# Antibody changes against an XRE family transcriptional regulator

This site on an XRE family transcriptional regulator from Enterobacterales sets two kinds of chemistry side by side. A stretch rich in lysine and arginine lies next to a hydrophobic helix and the chain's terminal tyrosine, and an antibody Fv has to accommodate both.

Target sequence: MEPFNFKQFWLGMSKDERDAFAEEAGTTAHYIMTHTQRKTRMPKKRFIDQLFKACKKRKPNLTKQELVLFFY

Starting Fv: VH: QVQLVESGGGVVQPGRSLRLSCAASGFTFSDYVMHWVRQAPGKGLEWVAVIINDIDFKYYADSVKGRFTISRDNSKNTLYLQMNSLRAEDTAVYYCARGYSGPYYYDKYLDIWGQGTMVTVSS VL: DIQMTQSPSTLSASVGDRVTITCRASQSIDDDLAWYQQKPGKAPKLLIYKASSLQSGVPLRFSGSGSGTEFTLTISSLQPDDFATYYCQQYYRLITFGQGTKVEIK

Modelled complex:
Amino acid sequence: MEPFNFKQFWLGMSKDERDAFAEEAGTTAHYIMTHTQRKTRMPKKRFIDQLFKACKKRKPNLTKQELVLFFY
Amino acid sequence: QVQLVESGGGVVQPGRSLRLSCAASGFTFSDYVMHWVRQAPGKGLEWVAVIINDIDFKYYADSVKGRFTISRDNSKNTLYLQMNSLRAEDTAVYYCARGYSGPYYYDKYLDIWGQGTMVTVSS
Amino acid sequence: DIQMTQSPSTLSASVGDRVTITCRASQSIDDDLAWYQQKPGKAPKLLIYKASSLQSGVPLRFSGSGSGTEFTLTISSLQPDDFATYYCQQYYRLITFGQGTKVEIK
């Protein structure tokens, strides 16, 4: 099983899709572009939960553990 | 004074079980990612396991997966390693280590280490 | 997965020497690399994180550099306290240590 690649998932979206995703995750597209997709640090629970909720809508088979593993 | 103190090491026969403890003090234990790292006599460092309680995440090195269980009790400021089906190659000093924690993110370099506890598995 | 190879395995040096230790990753790890010092019978001590950031309390003679696959730890003027074994560690994907470099008195 290949690990979930959040960077590839994020960069594959259009600008409008990225803006909608970021809003649903409770952040901005700028923050995700500059920090989150780059794996600069492992996010804490509040942001992971918000990010997972937004990811799950677009990838229904994704588990929270698979998302966390991208950052780890 | 930030401190980690391991205990529970000893000499056991192959196939037996052992439970290690790591007592933390001087910091807010629940805010930090915790690791176990081991070192066989005269050998290098080998990462064993991580626990991120905040997001209910545990992960193990392939060499111990299915045999070892990492856990923590934040109310007791204690990290645990349950080691089952022990083998001779598990002989090592076991260190608990703290991952760096910033205000919003964790990092995966290990800024505080305990002094270790020796586990010897031999017949 | 990500293998970390240190060179040399053992290094003999005198007090005052400039010492350089190399760590190579099997794939790019960006700058997610740390260096540790370990003396016999003691736990490892963090020296450098993020390839080049000096941990608080570490002497300024220690420095780190590199990114991608090749990294160095430099001790600008070796002191008696610096005879130890040094480990690199990647944390880009999980955690992997190099096999260690022992710095011995010549």
């Amino acid at each position: 099983m290949e690990p979930f690649n959040f960077k590839q998932f994020w960069l594959g979206m259009s600008k409008d899709e990225r803006d909608a995703f970021a809003e649903e995750a409770g952040t901005t597209a700028h923050y995700i572009m500059t920090h989150t997709q780059r794996k600069t640090r492992m996010p804490k629970k509040r942001f992971i939960d918000q990010l997972f909720k937004a990811c799950k809508k677009r990838k229904p088979n994704l588990t929270k553990q698979e998302l966390v593993l991208f950052f780890y | 004074q930030v401190q980690l103190v391991e205990s529970g090491g000893g000499v056991v026969q192959p196939g037996r079980s052992l439970r290690l403890s790591c007592a933390a003090s001087g910091f807010t234990f629940s805010d930090y990612v915790m690791h176990w790292v081991r070192q066989a006599p005269g050998k290098g460092l080998e990462w064993v396991a991580v626990i991120i309680n905040d997001i209910d995440f545990k992960y193990y090195a392939d060499s111990v997966k299915g045999r070892f269980t990492i856990s923590r009790d934040n109310s007791k400021n204690t990290l645990y390693l349950q080691m089952n089906s022990l083998r001779a190659e598990d002989t090592a000093v076991y260190y608990c280590a703290r991952g760096y924690s910033g205000p919003y993110y964790y990092d995966k370099y290990l800024d505080i280490w305990g002094q270790g506890t020796m586990v010897t598995v031999s017949s | 997965d990500i293998q970390m190879t240190q060179s040399p395995s053992t290094l003999s040096a005198s007090v005052g020497d400039r010492v350089t230790i190399t760590c190579r990753a099997s794939q790019s790890i960006d700058d997610d690399l740390a260096w540790y010092q370990q003396k016999p019978g003691k736990a490892p001590k963090l020296l450098i994180y993020k390839a080049s950031s000096l941990q608080s309390g570490v002497p300024l003679r220690f420095s780190g550099s590199g990114s991608g696959t090749e990294f160095t730890l430099t001790i600008s003027s070796l002191q008696p306290d610096d005879f130890a074994t040094y480990y690199c560690q990647q944390y880009y994907r999980l955690i992997t240590f190099g096999q260690g470099t022992k710095v011995e008195i010549k």

Every structure and binding outcome here comes from computational prediction rather than measurement. Residues are numbered sequentially along each chain, not by an antibody scheme. Each variant is made from the incumbent, the best design so far, and compared with it.

## Heavy-chain I55→V/S101→R

Problem: Should heavy-chain I55→V/S101→R go into the affinity-maturation round?

Solution: No; the pair is predicted to undermine binding. In the incumbent, heavy-chain I55 rests against target K45, I48 and V68, and heavy-chain S101 hydrogen-bonds to target K44. The variant cannot be placed reliably on the target. Valine may offer too little surface, or arginine may be repelled by the lysines, but neither change is tested alone.

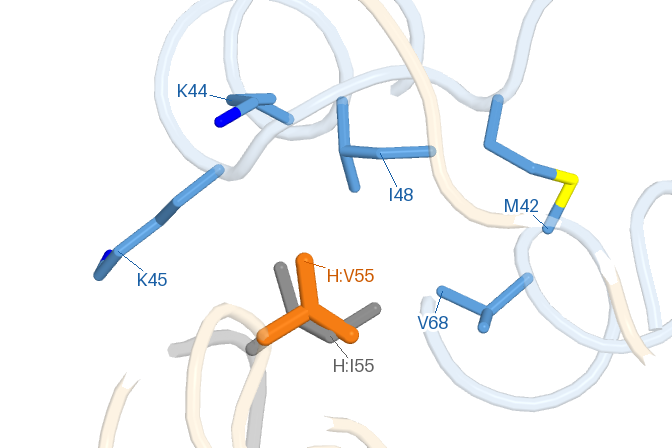
Heavy-chain I55→V near target K45, I48 and V68, with the old side chain gray, the new one orange and target residues blue. Dashes in these pictures mark polar contacts in a single prediction; the text counts only contacts that most of the models share.

## Light-chain Y92→H

Problem: True or false: light-chain Y92→H would cost the antibody some of its binding.

Solution: False; predicted binding is retained. The tyrosine only grazes target K39 and Y72, and histidine grazes Y72 alone, so there seems to be little to lose. The starting design remains the incumbent.

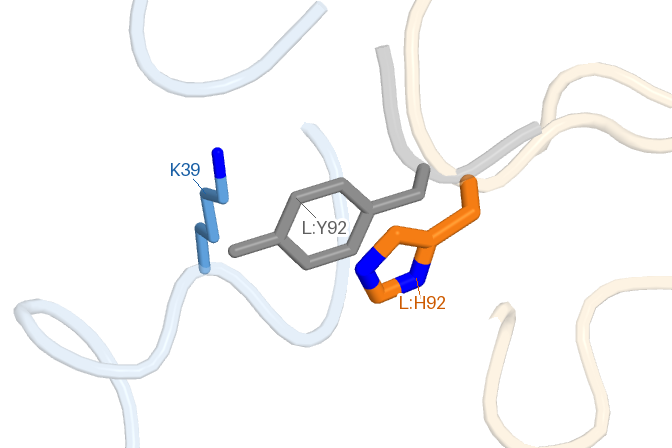
Light-chain Y92→H beside target K39.

## Heavy-chain D56→N

Problem: State how heavy-chain D56→N alters the interaction with the target.

Solution: It leaves the modelled interaction essentially unaltered. Neither residue makes a lasting target contact from this CDR-H2 position, which probably explains why the charge matters little. The aspartate stays.

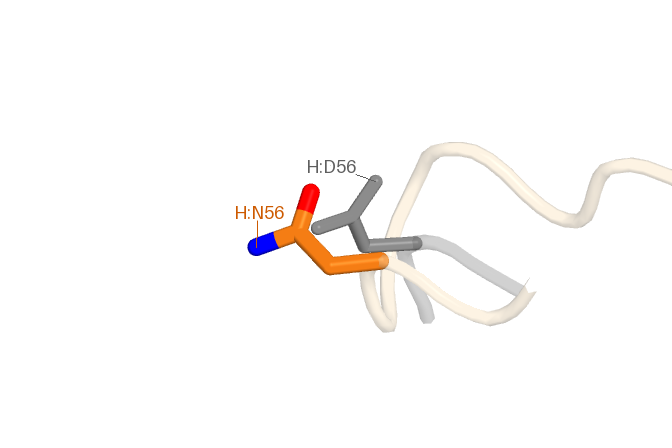
Heavy-chain D56→N, with no target residue close enough to draw.

## Heavy-chain G102→W/Y105→F/Y106→A

Problem: What is the net effect on binding when the incumbent receives heavy-chain G102→W/Y105→F/Y106→A?

Solution: A net loss is predicted, so the incumbent stands. In its CDR-H3, the G102 backbone hydrogen-bonds to target K44, while heavy-chain Y105 bonds to target Y31 and lies along target R41, M42 and P43. Heavy-chain Y106 pairs its backbone with that of target M42 and presses against target M42 and K44.

No dependable bound arrangement emerges for the variant. Added bulk at the glycine, a missing hydroxyl and a missing ring could each contribute.

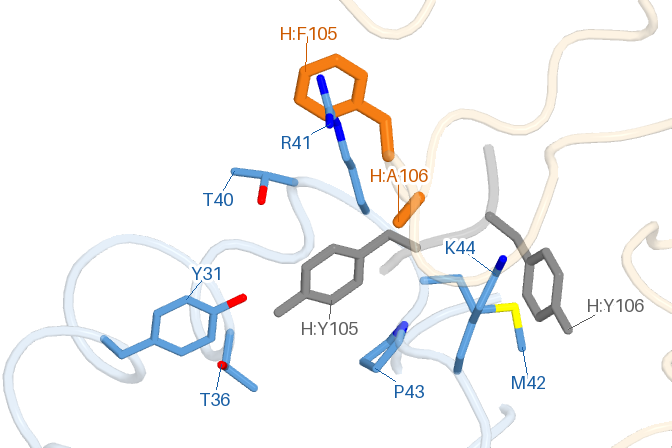
Heavy-chain Y105→F/Y106→A laid onto the incumbent's pose, near target Y31, R41, M42, P43 and K44.

## Heavy-chain Y104→D / light-chain Y92→G

Problem: Heavy-chain Y104→D / light-chain Y92→G: good idea or bad idea for binding?

Solution: Good idea; predicted affinity rises, and this variant becomes the incumbent. The contacts do not explain why. Heavy-chain Y104 has a backbone hydrogen bond to target K44, whereas the aspartate merely brushes target P43 and K44. Light-chain position 92 skims target K39 and Y72 both before and after. An acid may suit this basic neighborhood, but neither change can claim the gain alone.

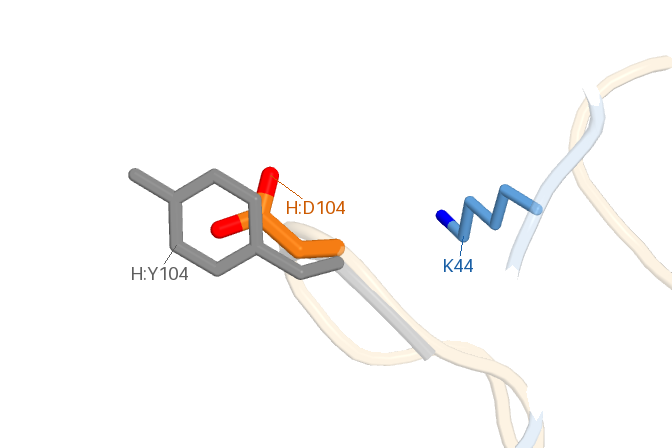
Heavy-chain Y104→D beside target K44.

## Heavy-chain I55→L

Problem: Does heavy-chain I55→L belong in the affinity-maturation round?

Solution: It is optional; computed binding seems unaffected. Leucine meets target K45, I48 and V68 as isoleucine does, suggesting that either branching pattern serves at this size. The incumbent keeps isoleucine.

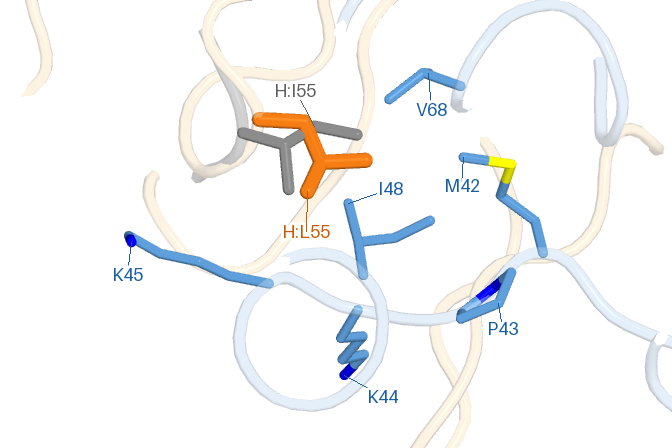
Heavy-chain I55→L among target K45, I48 and V68.

## Heavy-chain D54→E/Y59→K

Problem: True or false: heavy-chain D54→E/Y59→K would cost some binding.

Solution: True; binding is predicted to fall, and the pair is dropped. Glutamate preserves the aspartate's packing on target K45 and its hydrogen bond to that residue's backbone. Lysine, however, scarcely reaches target L69, where the tyrosine sits snugly.

Elsewhere, target Y72 loses its contact with heavy-chain V50 and its backbone bond to heavy-chain K108, and light-chain R93 leaves target P3. Removing the aromatic ring is a plausible cause, though it is not isolated.

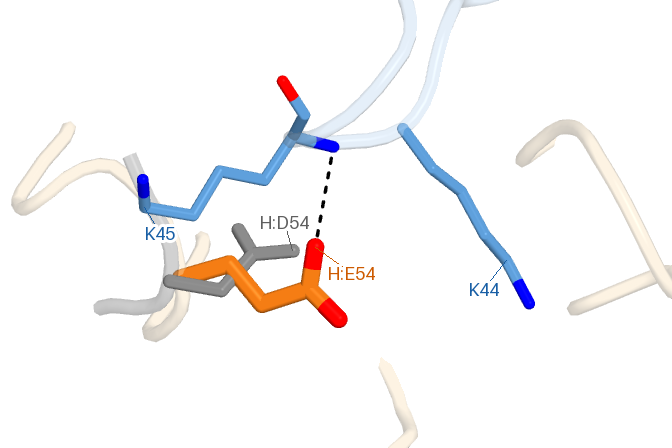
Heavy-chain D54→E near target K44 and K45.

## Heavy-chain I55→L / light-chain G92→E

Problem: State how heavy-chain I55→L / light-chain G92→E affects the interaction.

Solution: The predicted interaction is about the same, and neither change is kept. Leucine again covers target K45, I48 and V68. Glutamate adds a glancing contact with target R38 to those with target K39 and Y72, but forms no salt bridge. Merely placing an acid near basic residues appears insufficient.

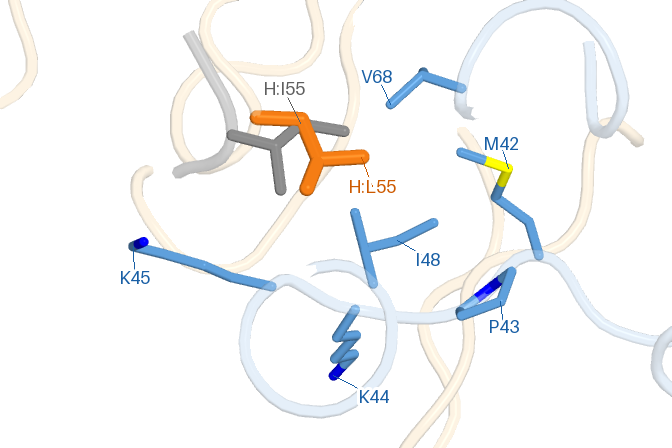
Heavy-chain I55→L with target K45, I48 and V68 nearby.

## Heavy-chain Y59→A/G102→E

Problem: What is the net effect of heavy-chain Y59→A/G102→E on binding?

Solution: A large net loss is predicted, and the incumbent stays. The original residues supply packing against target L69 and a backbone hydrogen bond to target K44, respectively. The variant has no trustworthy pose, so explanations are tentative: alanine may leave the leucine uncovered, and glutamate may disfavor a loop shape that glycine allows.

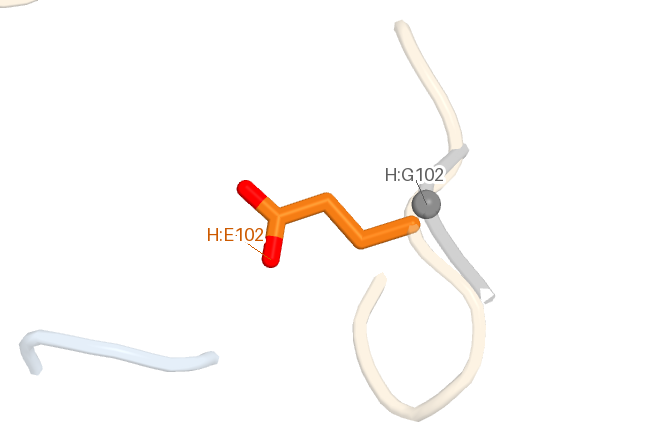
Heavy-chain G102→E laid onto the incumbent's pose, with no target residue close enough to draw.

## Heavy-chain D107→T / light-chain D32→T/G92→H

Problem: Is heavy-chain D107→T / light-chain D32→T/G92→H a good or bad idea for binding?

Solution: A good one; modelled affinity rises, and all three changes enter the incumbent. Neither aspartate has a consistent target contact, whereas light-chain T32 settles against target T40 and heavy-chain T107 lightly touches target T40 and M42. Light-chain H92 turns glycine's faint contact with target K39 into packing and a backbone hydrogen bond.

Nearby, light-chain D30 and D31 gain salt bridges to target R38. Since two acids are removed, the placement of charge seems to matter more than its total. Histidine at light-chain 92 makes no clear difference in the starting design, so any benefit from it may depend on its neighbors.

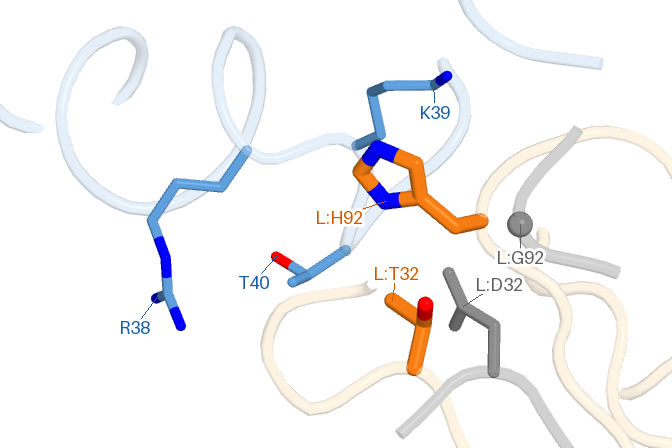
Light-chain D32→T/G92→H beside target R38, K39 and T40.

## Heavy-chain D54→T/D104→S

Problem: Should affinity maturation take up heavy-chain D54→T/D104→S?

Solution: No; it is predicted to undermine binding severely. Heavy-chain D54 lies against target K45 and hydrogen-bonds to its backbone, while threonine hardly touches it. Heavy-chain position 104 stays in marginal contact, and heavy-chain F57 loses its packing against target L69. The broken bond and the removal of two acids near target K44 and K45 may both matter.

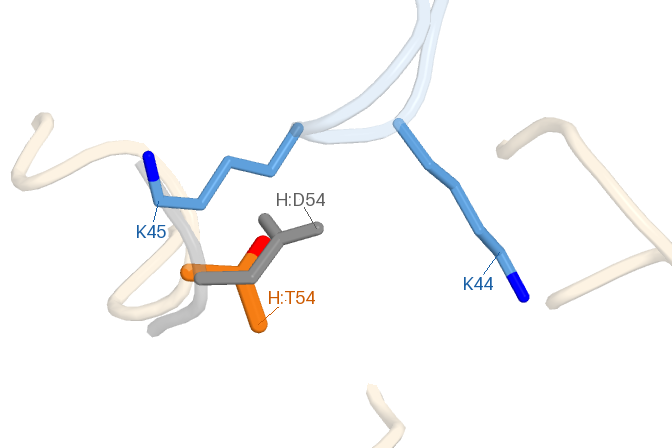
Heavy-chain D54→T near target K44 and K45.

## Heavy-chain T107→S/K108→Y

Problem: True or false: heavy-chain T107→S/K108→Y would sacrifice some binding.

Solution: True; predicted binding weakens, and the incumbent stands. Tyrosine keeps the lysine's packing against target M42 and Y72 but loses its hydrogen bonds to the backbone of target F71 and Y72. Serine, like threonine, makes only slight contact.

Heavy-chain I55 and Y106 gain packing, but light-chain D31 loses its salt bridge to target R38, and light-chain H92 its bond to target K39. Lysine's ammonium group probably suits the backbone oxygens at the target's terminus better than a ring does.

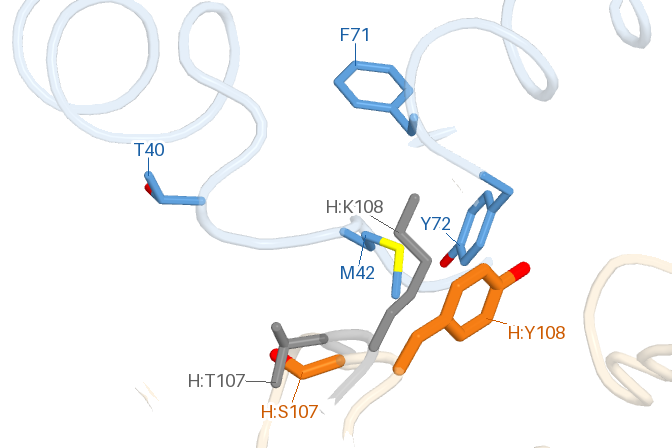
Heavy-chain T107→S/K108→Y among target T40, M42, F71 and Y72.

## Heavy-chain I52→Q

Problem: State how heavy-chain I52→Q alters the interaction.

Solution: The computed interaction is enhanced, making this variant the incumbent. Glutamine retains isoleucine's packing against target Y72 and adds a hydrogen bond to it. The backbone of heavy-chain D56 also gains a bond to target Q65. This single change earns the credit, probably because an amide can engage the tyrosine's polar character while still lying against it.

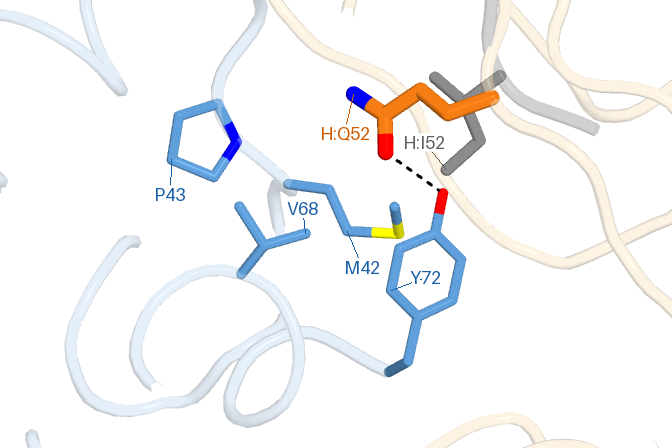
Heavy-chain I52→Q near target M42, P43, V68 and Y72.

## Heavy-chain Q52→Y

Problem: What is the net effect on binding of heavy-chain Q52→Y?

Solution: A net loss in predicted binding, so glutamine stays. The tyrosine leans on target M42 and gives up both the packing and the hydrogen bond with target Y72. Bonds from heavy-chain D56 to target Q65 and from light-chain R93 to target L69 also disappear. The ring may be too bulky or rigid to sit where glutamine and isoleucine do.

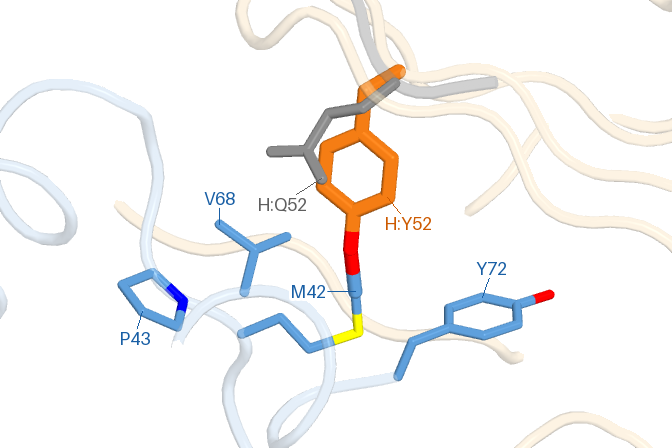
Heavy-chain Q52→Y near target M42, P43, V68 and Y72.

## Heavy-chain F57→Y / light-chain L94→F

Problem: Heavy-chain F57→Y / light-chain L94→F: good idea or bad idea?

Solution: Bad idea; binding is expected to drop, and neither change is kept. Heavy-chain F57 covers target V68, L69 and Y72, whereas tyrosine covers target Q65 and V68. Light-chain F94 keeps leucine's backbone bond and packing with target Y72 and also reaches target L69.

Heavy-chain Y59 and P103 gain contacts, but heavy-chain D54 and I55 lose their hold on target K45, and light-chain R93 approaches the like-charged target K39. The two larger side chains may together shift the wider interface.

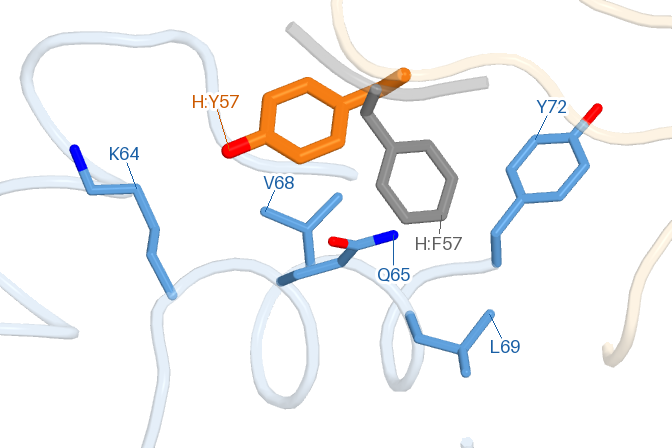
Heavy-chain F57→Y beside target Q65, V68, L69 and Y72.

## Light-chain D30→Y

Problem: Should light-chain D30→Y go into the affinity-maturation round?

Solution: Optional; predicted binding holds steady. The aspartate's salt bridge to target R38 gives way to packing against that arginine and a hydrogen bond to target K7. Light-chain H92 gains packing against target K39, while light-chain R93 loses its bond to target L69. These exchanges seem to cancel, and the incumbent keeps aspartate.

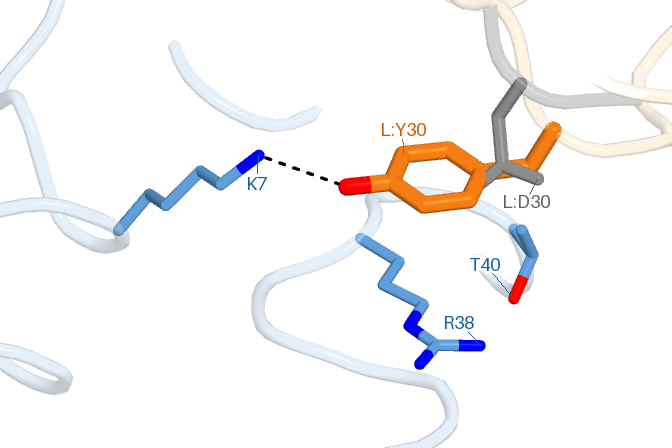
Light-chain D30→Y near target K7, R38 and T40.

## What this target asks of a binder

The best design carries heavy-chain I52→Q/Y104→D/D107→T and light-chain D32→T/Y92→H. It is predicted to bind far better than the starting Fv, with a confidently modelled interface.

Its sequence: VH: QVQLVESGGGVVQPGRSLRLSCAASGFTFSDYVMHWVRQAPGKGLEWVAVIQNDIDFKYYADSVKGRFTISRDNSKNTLYLQMNSLRAEDTAVYYCARGYSGPDYYTKYLDIWGQGTMVTVSS VL: DIQMTQSPSTLSASVGDRVTITCRASQSIDDTLAWYQQKPGKAPKLLIYKASSLQSGVPLRFSGSGSGTEFTLTISSLQPDDFATYYCQQYHRLITFGQGTKVEIK

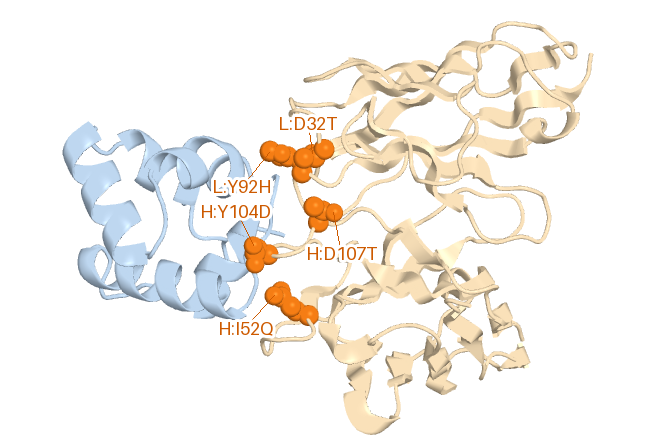
The whole complex, with the target pale blue, the binder pale orange and side chains that differ from the start as orange spheres.

The predictions favor surrounding target Y72 with both packing and hydrogen bonds: hydrophobic heavy-chain V50 and light-chain L94, an amide at heavy-chain 52, and a lysine at heavy-chain 108 to meet the terminal backbone. Over target V68 and L69, they favor isoleucine or leucine at heavy-chain 55 and the rings of heavy-chain F57 and Y59.

Along the basic stretch, they favor backbone hydrogen bonds and well-placed acids. Heavy-chain D54 holds target K45, heavy-chain S101 and G102 meet target K44, and heavy-chain Y105 and Y106 cover target R41 and M42. Light-chain D30, H92 and T32 extend the interface over target R38, K39 and T40, with tyrosine also tolerated at light-chain 30.

The predictions argue against tyrosine at heavy-chain 52. With less certainty, because the changes come in combinations, they also discourage replacing heavy-chain G102 or K108, removing the acid at heavy-chain 54, stripping the rings from heavy-chain 59 or 106, putting arginine beside target K44, and enlarging heavy-chain 57 and light-chain 94 together.